# Minibinder edits against an enzyme related to lactoylglutathione lyase

The target was an enzyme related to lactoylglutathione lyase from an unclassified Rathayibacter, possibly a single domain of it.

Target sequence: MSFTSLRIVTDDLEGLVAFYEKVIGRPAERPAPVFAQFTGAGATLAIAHTATVGMLHGAVAPASNHSVLLEFEVADVDRAFTELGPGSEDVVLAPTTMPWGNRSALVRDPDGNVVNLFSRPARPGPPPTPSSGHDR

Starting binder sequence: MSKKERSKRLTEASVEAARLFAIANGGDVTEDNPAKMMPPLSEPGVVLIQFEKKGKIKIIKVPIKKFRKLIEELFNQ

The predicted pose of the binder on its target:
Amino acid sequence: MSFTSLRIVTDDLEGLVAFYEKVIGRPAERPAPVFAQFTGAGATLAIAHTATVGMLHGAVAPASNHSVLLEFEVADVDRAFTELGPGSEDVVLAPTTMPWGNRSALVRDPDGNVVNLFSRPARPGPPPTPSSGHDR
Amino acid sequence: MSKKERSKRLTEASVEAARLFAIANGGDVTEDNPAKMMPPLSEPGVVLIQFEKKGKIKIIKVPIKKFRKLIEELFNQ
């Protein structure tokens, strides 16, 4: 068994696609106008229009996720946050070093899904030794 | 045409394309029981279309190129 994909069902497909293209840093694959996906070394993030699931009221609803965070490990949280440029109303947490050591920023996508951009702490190491022999 | 209007029309054309493929395969498609679409997550190059036929759930595989072509034809009507 493997975790294959997470699929977001939305009425604002192009808005979500634009958001995740910025987060991920590459264009989405578009198998059809009602689908988008980001494939990678692990699971796929998929985005599909509500039209693809029919009239499944109550079973799957757009913009109603209150419990699942989408988490993306990035090299530089502060830079990723700045380049994403979220409006103030979409910032849940500006870049912050958490008590467990990760750097984290939490932002809402256009449907209100909370997205965690995080990096793990670099292992501490000595500063590079100066090459000249001066001590400064 | 605005980007929002274009997206809406493409979505409507996609739904109609799925309906037409289902009907061509004997599907009992209604507004209350529409054809459903699955992306090519586990089977690249196809869209899965699910519909009811005589009280049973049927799934067909439609090549993505064929599905897109019908969407374009419907969009341009």
């Amino acid at each position: 068994m493997s975790f294959t994909s997470l699929r977001i069902v939305t009425d604002d497909l192009e808005g979500l696609v634009a958001f995740y293209e910025k987060v991920i840093g590459r264009p989405a694959e578009r198998p059809a106008p009602v689908f988008a996906q980001f494939t990678g070394a692990g699971a796929t993030l998929a985005i599909a229009h509500t039209a693809t699931v029919g009239m499944l009221h109550g079973a799957v609803a757009p913009a109603s996720n209150h419990s699942v965070l989408l988490e993306f490990e990035v090299a530089d949280v502060d830079r990723a946050f700045t380049e994403l440029g979220p409006g103030s109303e979409d910032v849940v947490l500006a870049p912050t070093t958490m008590p467990w050591g990760n750097r984290s920023a939490l932002v809402r996508d256009p449907d209100g899904n909370v997205v965690n951009l995080f990096s793990r702490p670099a292992r501490p190491g000595p500063p590079p030794t100066p090459s000249s022999g001066h001590d400064r | 045409m605005s980007k929002k209007e274009r997206s809406k029309r493409l979505t409507e054309a996609s739904v109609e394309a799925a309906r037409l493929f289902a009907i061509a395969n004997g599907g009992d498609v209604t507004e209350d029981n529409p054809a459903k679409m699955m992306p090519p997550l586990s089977e690249p190059g196809v869209v899965l279309i699910q519909f009811e036929k005589k009280g049973k759930i049927k799934i067909i595989k439609v090549p993505i190129k064929k599905f897109r072509k019908l969407i374009e034809e419907l969009f341009n009507q």

All structures and binding changes described here were computed from modelled interfaces, and none was measured.

## L10K/I64E

The first candidate, L10K/I64E, gave a large predicted loss against the starting design. The binder's Leu10, in helix 1, and Ile64, in helix 2, had rested against Pro33 and Pro31 of a target loop. Charged side chains probably suited these nonpolar rings poorly, although the candidate could not be placed reliably on the target.

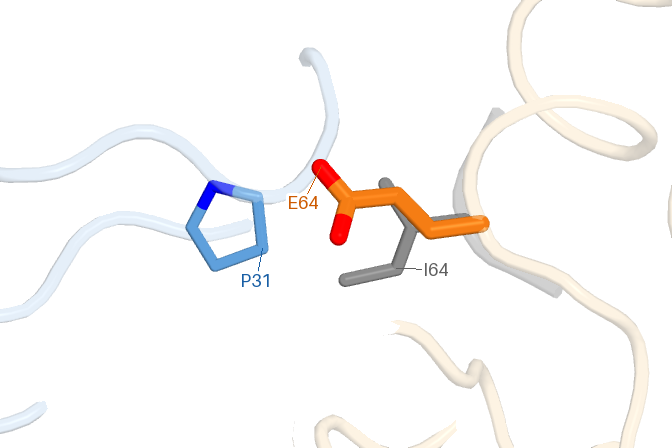
I64E overlaid on the earlier pose near target Pro31, with the old side chain in gray, the new one in orange and target residues in blue. Here and below, any dashes link polar atoms that lie close in one sampled model; the text goes by what most predictions agree on, which may be fewer bonds.

## L10P/M37E

L10P/M37E was predicted to be severely damaging. Binder Met37, in strand 1, had lain against target Thr52 and shared a backbone hydrogen bond with it, while Leu10 had met target Pro33. No dependable binding geometry emerged. Proline may have distorted helix 1, and glutamate put a charge in place of a nonpolar contact.

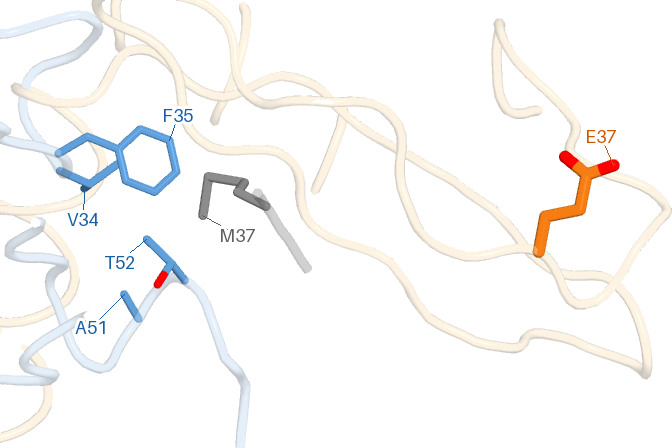
M37E overlaid on the earlier pose, with target Val34, Phe35, Ala51 and Thr52.

## L41F/I64L

With L41F/I64L, predicted binding was reduced. Leu41, in a binder loop, had contacted Ala46 on a target strand, and Ile64 had contacted target Pro31. Both replacements remained hydrophobic, so size or shape may have been at fault, but the modelled complex was too uncertain to tell.

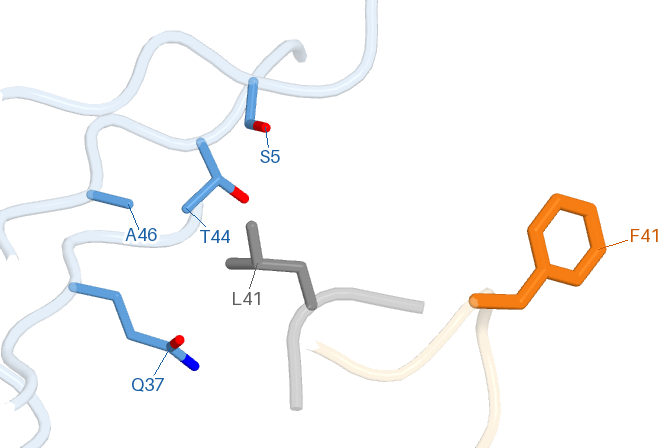
L41F overlaid on the earlier pose, with target Ser5, Gln37, Thr44 and Ala46.

## M37Q/P39E

M37Q/P39E was far inferior by the score. The binder had met target Thr52 through Met37 and target Phe35 through its loop residue Pro39. The new contacts could not be established, but a carboxylate was a plausible mismatch for the aromatic face of Phe35.

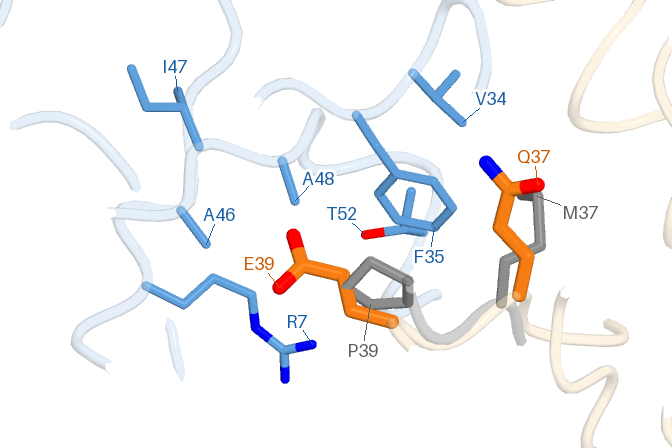
M37Q/P39E overlaid on the earlier pose, with target residues including Arg7, Val34, Phe35 and Thr52.

## K36Y/M37P

K36Y/M37P was predicted to be advantageous and became the best design so far. In binder strand 1, Lys36 had contacted target Val53, whereas Tyr36 lay against Gly54 in the same target helix. Glycine leaves room for a flat ring to approach the backbone, which may have helped.

Pro37, lacking an amide hydrogen, gave up the backbone bond to target Thr52 and only grazed that region. Binder Pro40 and Leu41 also lost their contacts with target Pro31 and Ala46, so the contacts explained the gain only in part.

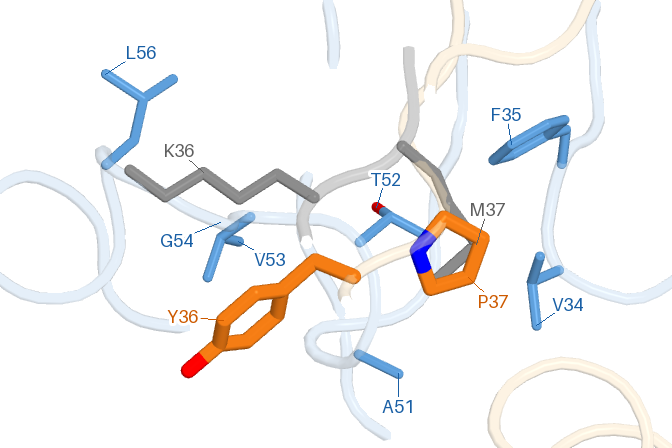
K36Y/M37P with target residues including Phe35, Thr52, Val53 and Gly54.

## Q50L/I64V

Q50L/I64V was predicted to be harmful relative to the K36Y/M37P design. Gln50, in binder strand 2, had touched target Gly54 and Met55 and hydrogen-bonded to the Met55 backbone. Leucine could not form that bond and kept only the nonpolar Met55 contact, while the smaller Val64 still reached target Pro31. New interactions from binder Tyr36 to target Met55 and from binder Arg68 to the target Arg30 backbone apparently did not compensate.

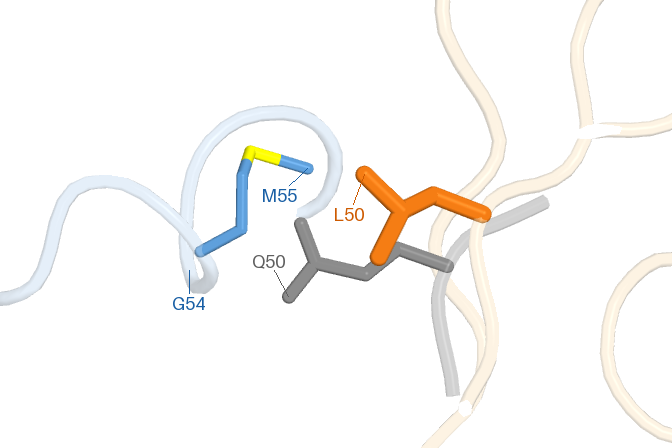
Q50L with target Gly54 and Met55.

## R68F/I71T

A large predicted loss followed R68F/I71T. In binder helix 2, Arg68 had hydrogen-bonded to the backbone of target Pro31, and Ile71 had covered target Pro33. Phenylalanine has no side-chain donor and threonine offers less nonpolar surface, so both edits may have loosened the hold on this loop. The candidate's position on the target was unresolved.

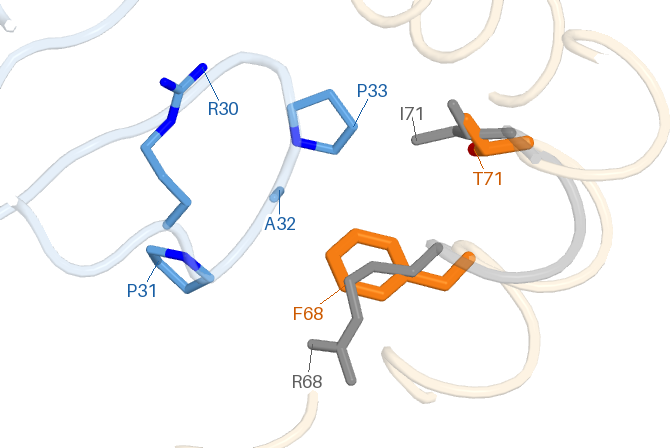
R68F/I71T with target Arg30, Pro31, Ala32 and Pro33.

## V15I/I71D

Predicted binding was sharply reduced by V15I/I71D, and the model found no convincing arrangement for the complex. Val15, in binder helix 1, had made only marginal contact with target Ala51. Replacing Ile71 with a short, charged aspartate beside target Pro33 was the more drastic chemical change, though its effect was not isolated.

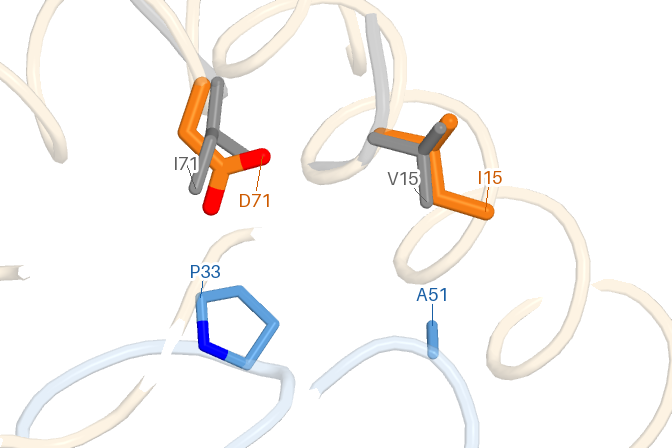
V15I/I71D overlaid on the earlier pose, with target Pro33 and Ala51.

## P37L/F67L

P37L/F67L was predicted to be strongly damaging. Binder Pro37 had only skimmed target Val34, Phe35, Ala51 and Thr52, while Phe67, in helix 2, had lain against target Ala32. Leucine may have covered that small residue less well than a broad ring, or fitted poorly at position 37. The pose was too uncertain to show which.

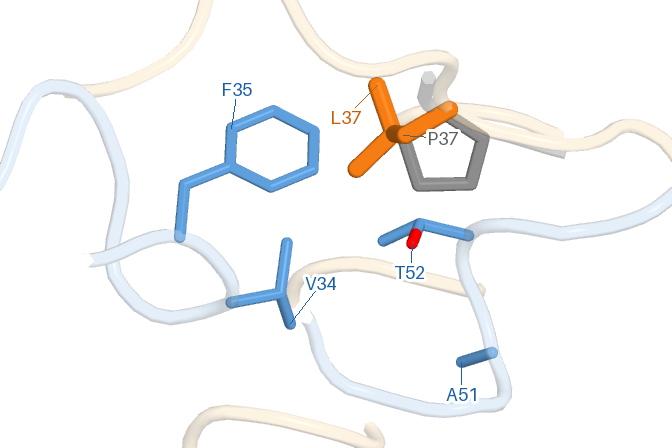
P37L with target Val34, Phe35, Ala51 and Thr52.

## M38Y/I71V

By the score, M38Y/I71V was much inferior to the best design so far. Met38, in binder strand 1, had brushed target Phe35 and the Thr52–Gly54 stretch, and valine trimmed a carbon from the binder side chain facing target Pro33. Without a trustworthy pose, the loss could not be assigned to either the new ring or the shorter side chain.

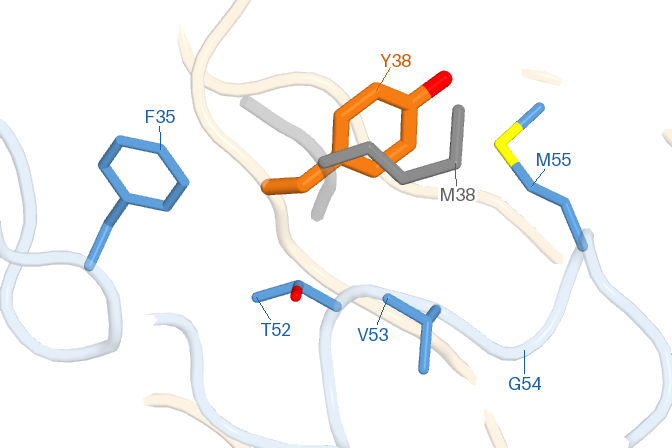
M38Y with target Phe35, Thr52, Val53, Gly54 and Met55.

## L10V/I71E

L10V/I71E produced a large predicted loss and no well-defined complex. Binder Leu10 and Ile71 had converged on target Pro33 from separate helices. Shortening one and charging the other probably eroded the hydrophobic cover around that proline.

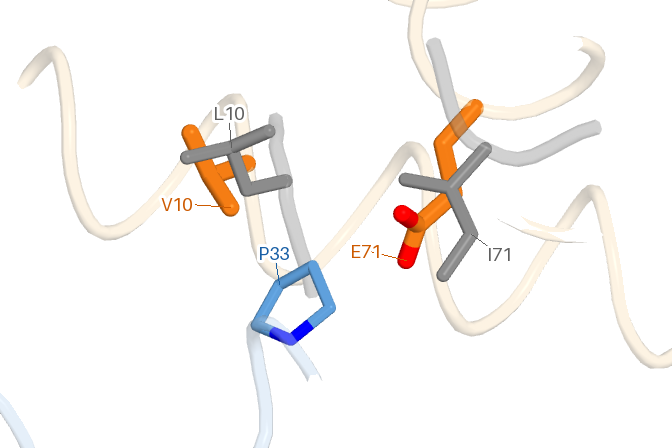
L10V/I71E with target Pro33.

## M38W/P39F

M38W/P39F was predicted to be helpful and replaced K36Y/M37P as the best design so far. Where binder Met38 had made only glancing contacts, Trp38 lay against target Arg7, Val53, Met55 and Leu56. Binder Pro39 had touched target Arg7 and Phe35. Phe39 instead reached Ala32, Val34, Phe35 and Thr52, and its backbone hydrogen-bonded to Arg7.

Binder Leu41 also engaged target Phe35 and Ala46. The wider coverage of this largely nonpolar surface probably outweighed what was lost: binder Val47 left target Phe35, and binder Gln50 gave up its Gly54 contact and its hydrogen bond to Met55.

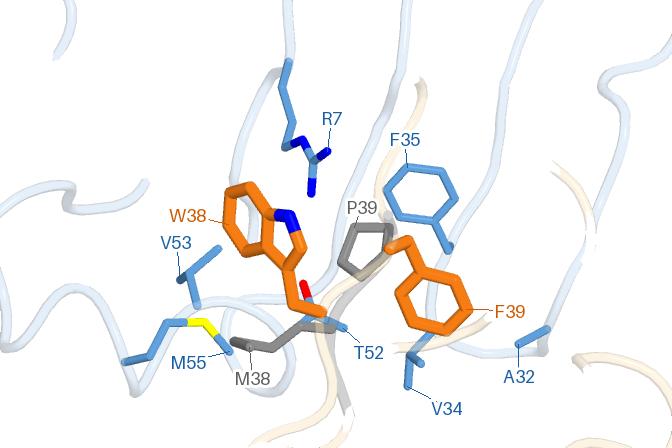
M38W/P39F with target residues including Arg7, Val34, Phe35, Val53 and Met55.

## I64R/R68K

I64R/R68K was predicted to be very harmful. Binder Arg64 still contacted target Pro31, but Lys68 stayed at the fringe of Arg30 and Pro31 and lacked the backbone hydrogen bond made by Arg68. Binder Phe67 also lost target Ala32. This suggested that positive charge alone could not stand in for the reach and hydrogen-bonding geometry of Arg68, although the new charge at position 64 may have contributed.

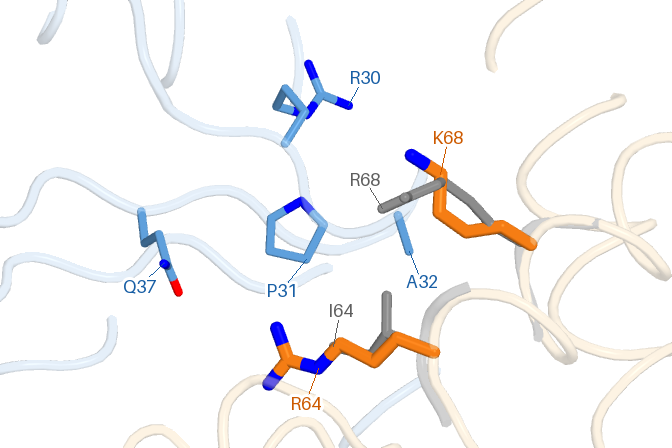
I64R/R68K with target Arg30, Pro31, Ala32 and Gln37.

## T11I/P37M

Predicted binding was greatly improved by T11I/P37M, which was carried forward on top of the Trp38/Phe39 design. In binder helix 1, Ile11 met target Val34 and His49, as Thr11 had. The restored Met37 contacted target Thr52, as Pro37 had by this stage. The unchanged partners did not explain the size of the gain. Isoleucine may have buried more nonpolar surface than threonine, and methionine may have relieved the backbone constraint of proline.

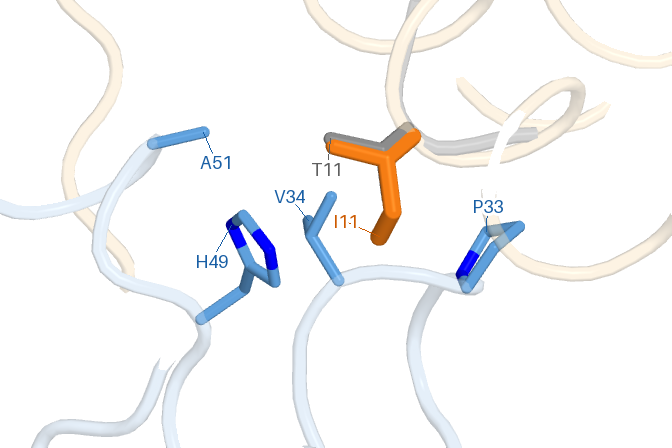
T11I with target Pro33, Val34, His49 and Ala51.

## M37L/E43D

M37L/E43D was inferior by the score to the best design so far. Binder Met37 had rested on target Thr52, whereas Leu37 made only slight contact with Ala51, Thr52, Val53 and Met55. Neither glutamate nor aspartate at binder loop position 43 engaged the target consistently. A poorer fit of branched leucine was therefore the likelier cause, though it was not tested alone.

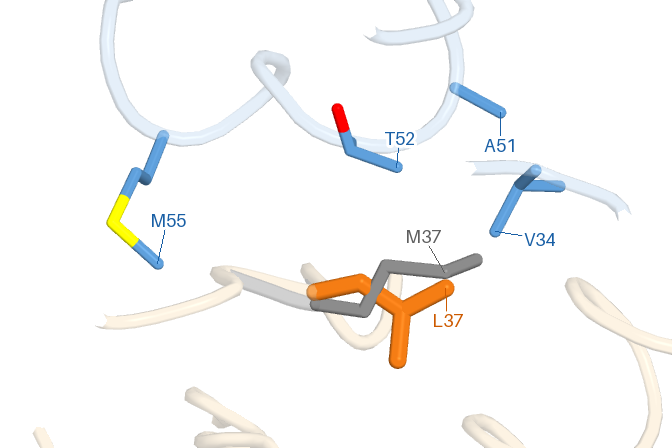
M37L with target Val34, Ala51, Thr52 and Met55.

## I64V/I71P

I64V/I71P was predicted to be damaging. Binder Val64 retained target Pro31, but Pro71 scarcely reached target Pro33, and binder Arg68 no longer lay against Pro31. Proline probably reduced the nonpolar contact and may have disturbed helix 2. Binder Ser7 gained a contact and hydrogen bond with target Glu14, apparently without offsetting these changes.

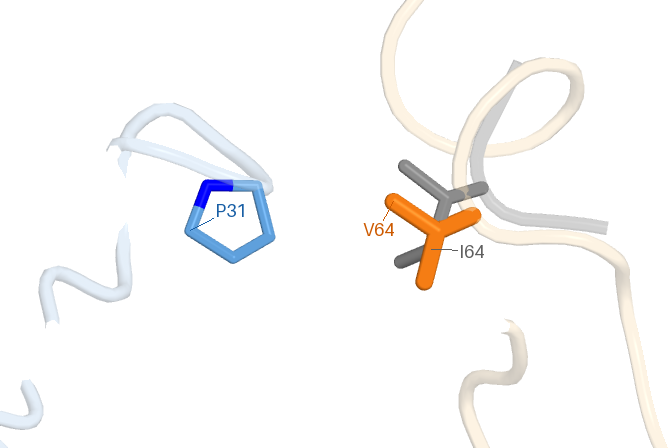
I64V with target Pro31.

## Y36G/L41V

The result for Y36G/L41V was a predicted loss. Binder Tyr36 had spanned target Gly54, Met55 and His57, while Gly36 kept only a faint contact with Met55. Binder Val41 touched target Ser5 in place of the Phe35, Thr44 and Ala46 covered by leucine, and binder Trp38 lost target Leu56. Both smaller residues seemed to leave useful surface uncovered.

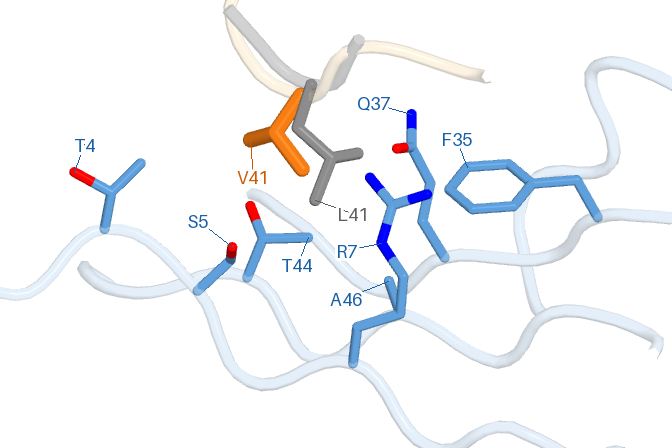
L41V with target residues including Ser5, Phe35, Thr44 and Ala46.

## F39W/L41Y

With F39W/L41Y, predicted binding was greatly reduced. Binder Trp39 kept the interactions of Phe39 and added target Pro31, while Tyr41 left target Phe35 and Ala46, retaining Thr44 and reaching Thr4. In binder strand 1, Tyr36 exchanged target His57 for Thr52, Trp38 exchanged Leu56 for Val53, and Met37 regained its backbone bond to Thr52. These contacts did not readily explain so large a loss, although the bulkier rings may have crowded the binder loop.

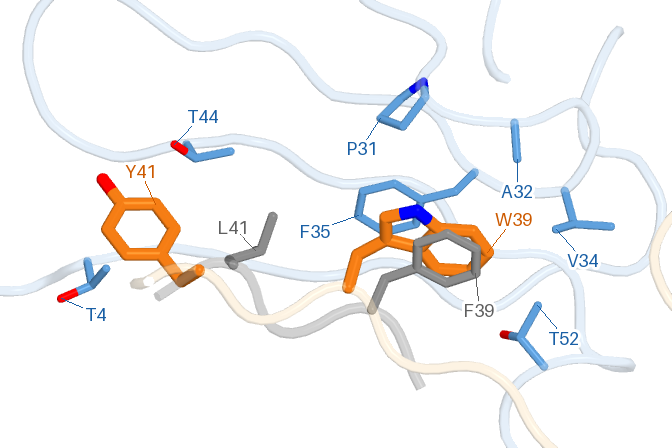
F39W/L41Y with target residues including Thr4, Pro31, Phe35 and Thr44.

## Overall best design: T11I/K36Y/M38W/P39F

The best design came from the T11I/P37M candidate and differed from the start by T11I/K36Y/M38W/P39F, position 37 having returned to methionine. It was far superior to the starting design by the score, and its interface was predicted with confidence.

Final binder sequence: MSKKERSKRLIEASVEAARLFAIANGGDVTEDNPAYMWFPLSEPGVVLIQFEKKGKIKIIKVPIKKFRKLIEELFNQ

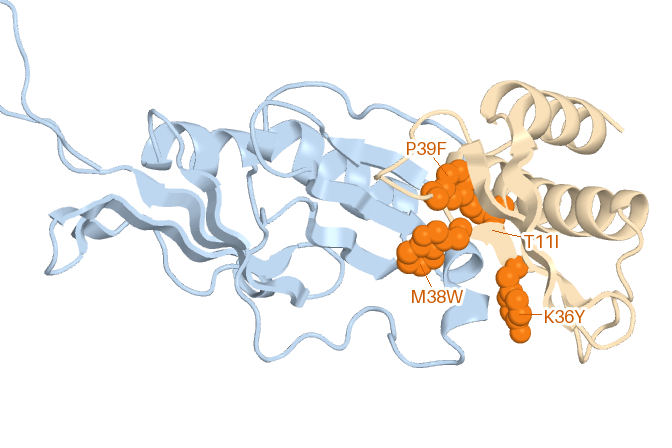
The final complex, with the target in pale blue, the binder in pale orange and side chains that differ from the start as orange spheres.

## What the predictions favored

Because edits were made in pairs, preferences at single positions remained inferences. Along the target's Pro31–Val34 loop, the predictions favored nonpolar cover from the binder helices: Ile64 on Pro31, Phe67 on Ala32, Leu10 and Ile71 around Pro33, and Ile11 across Val34 and His49. Binder Ser14 also met Val34, and Arg68 supplied a hydrogen-bond donor to the Pro31 backbone.

At the target's Thr52–His57 stretch, they favored aromatic Tyr36 and Trp38 flanking a flexible, unbranched Met37, with binder Gln50 beside Met55. Around target Phe35, they favored Phe39, whose backbone bonded to Arg7, and a medium-sized aliphatic Leu41 reaching Thr44 and Ala46.

The predictions argued against charged residues at binder positions 10, 37, 39, 64 and 71, proline in the contacting helices, and replacement of Arg68. They also disfavored smaller side chains at 36, 64 and 71, leucine at 37, and either shrinking Leu41 or making it aromatic. Added bulk was not favored everywhere, since the candidate that enlarged both Phe39 and Leu41 gave a large predicted loss.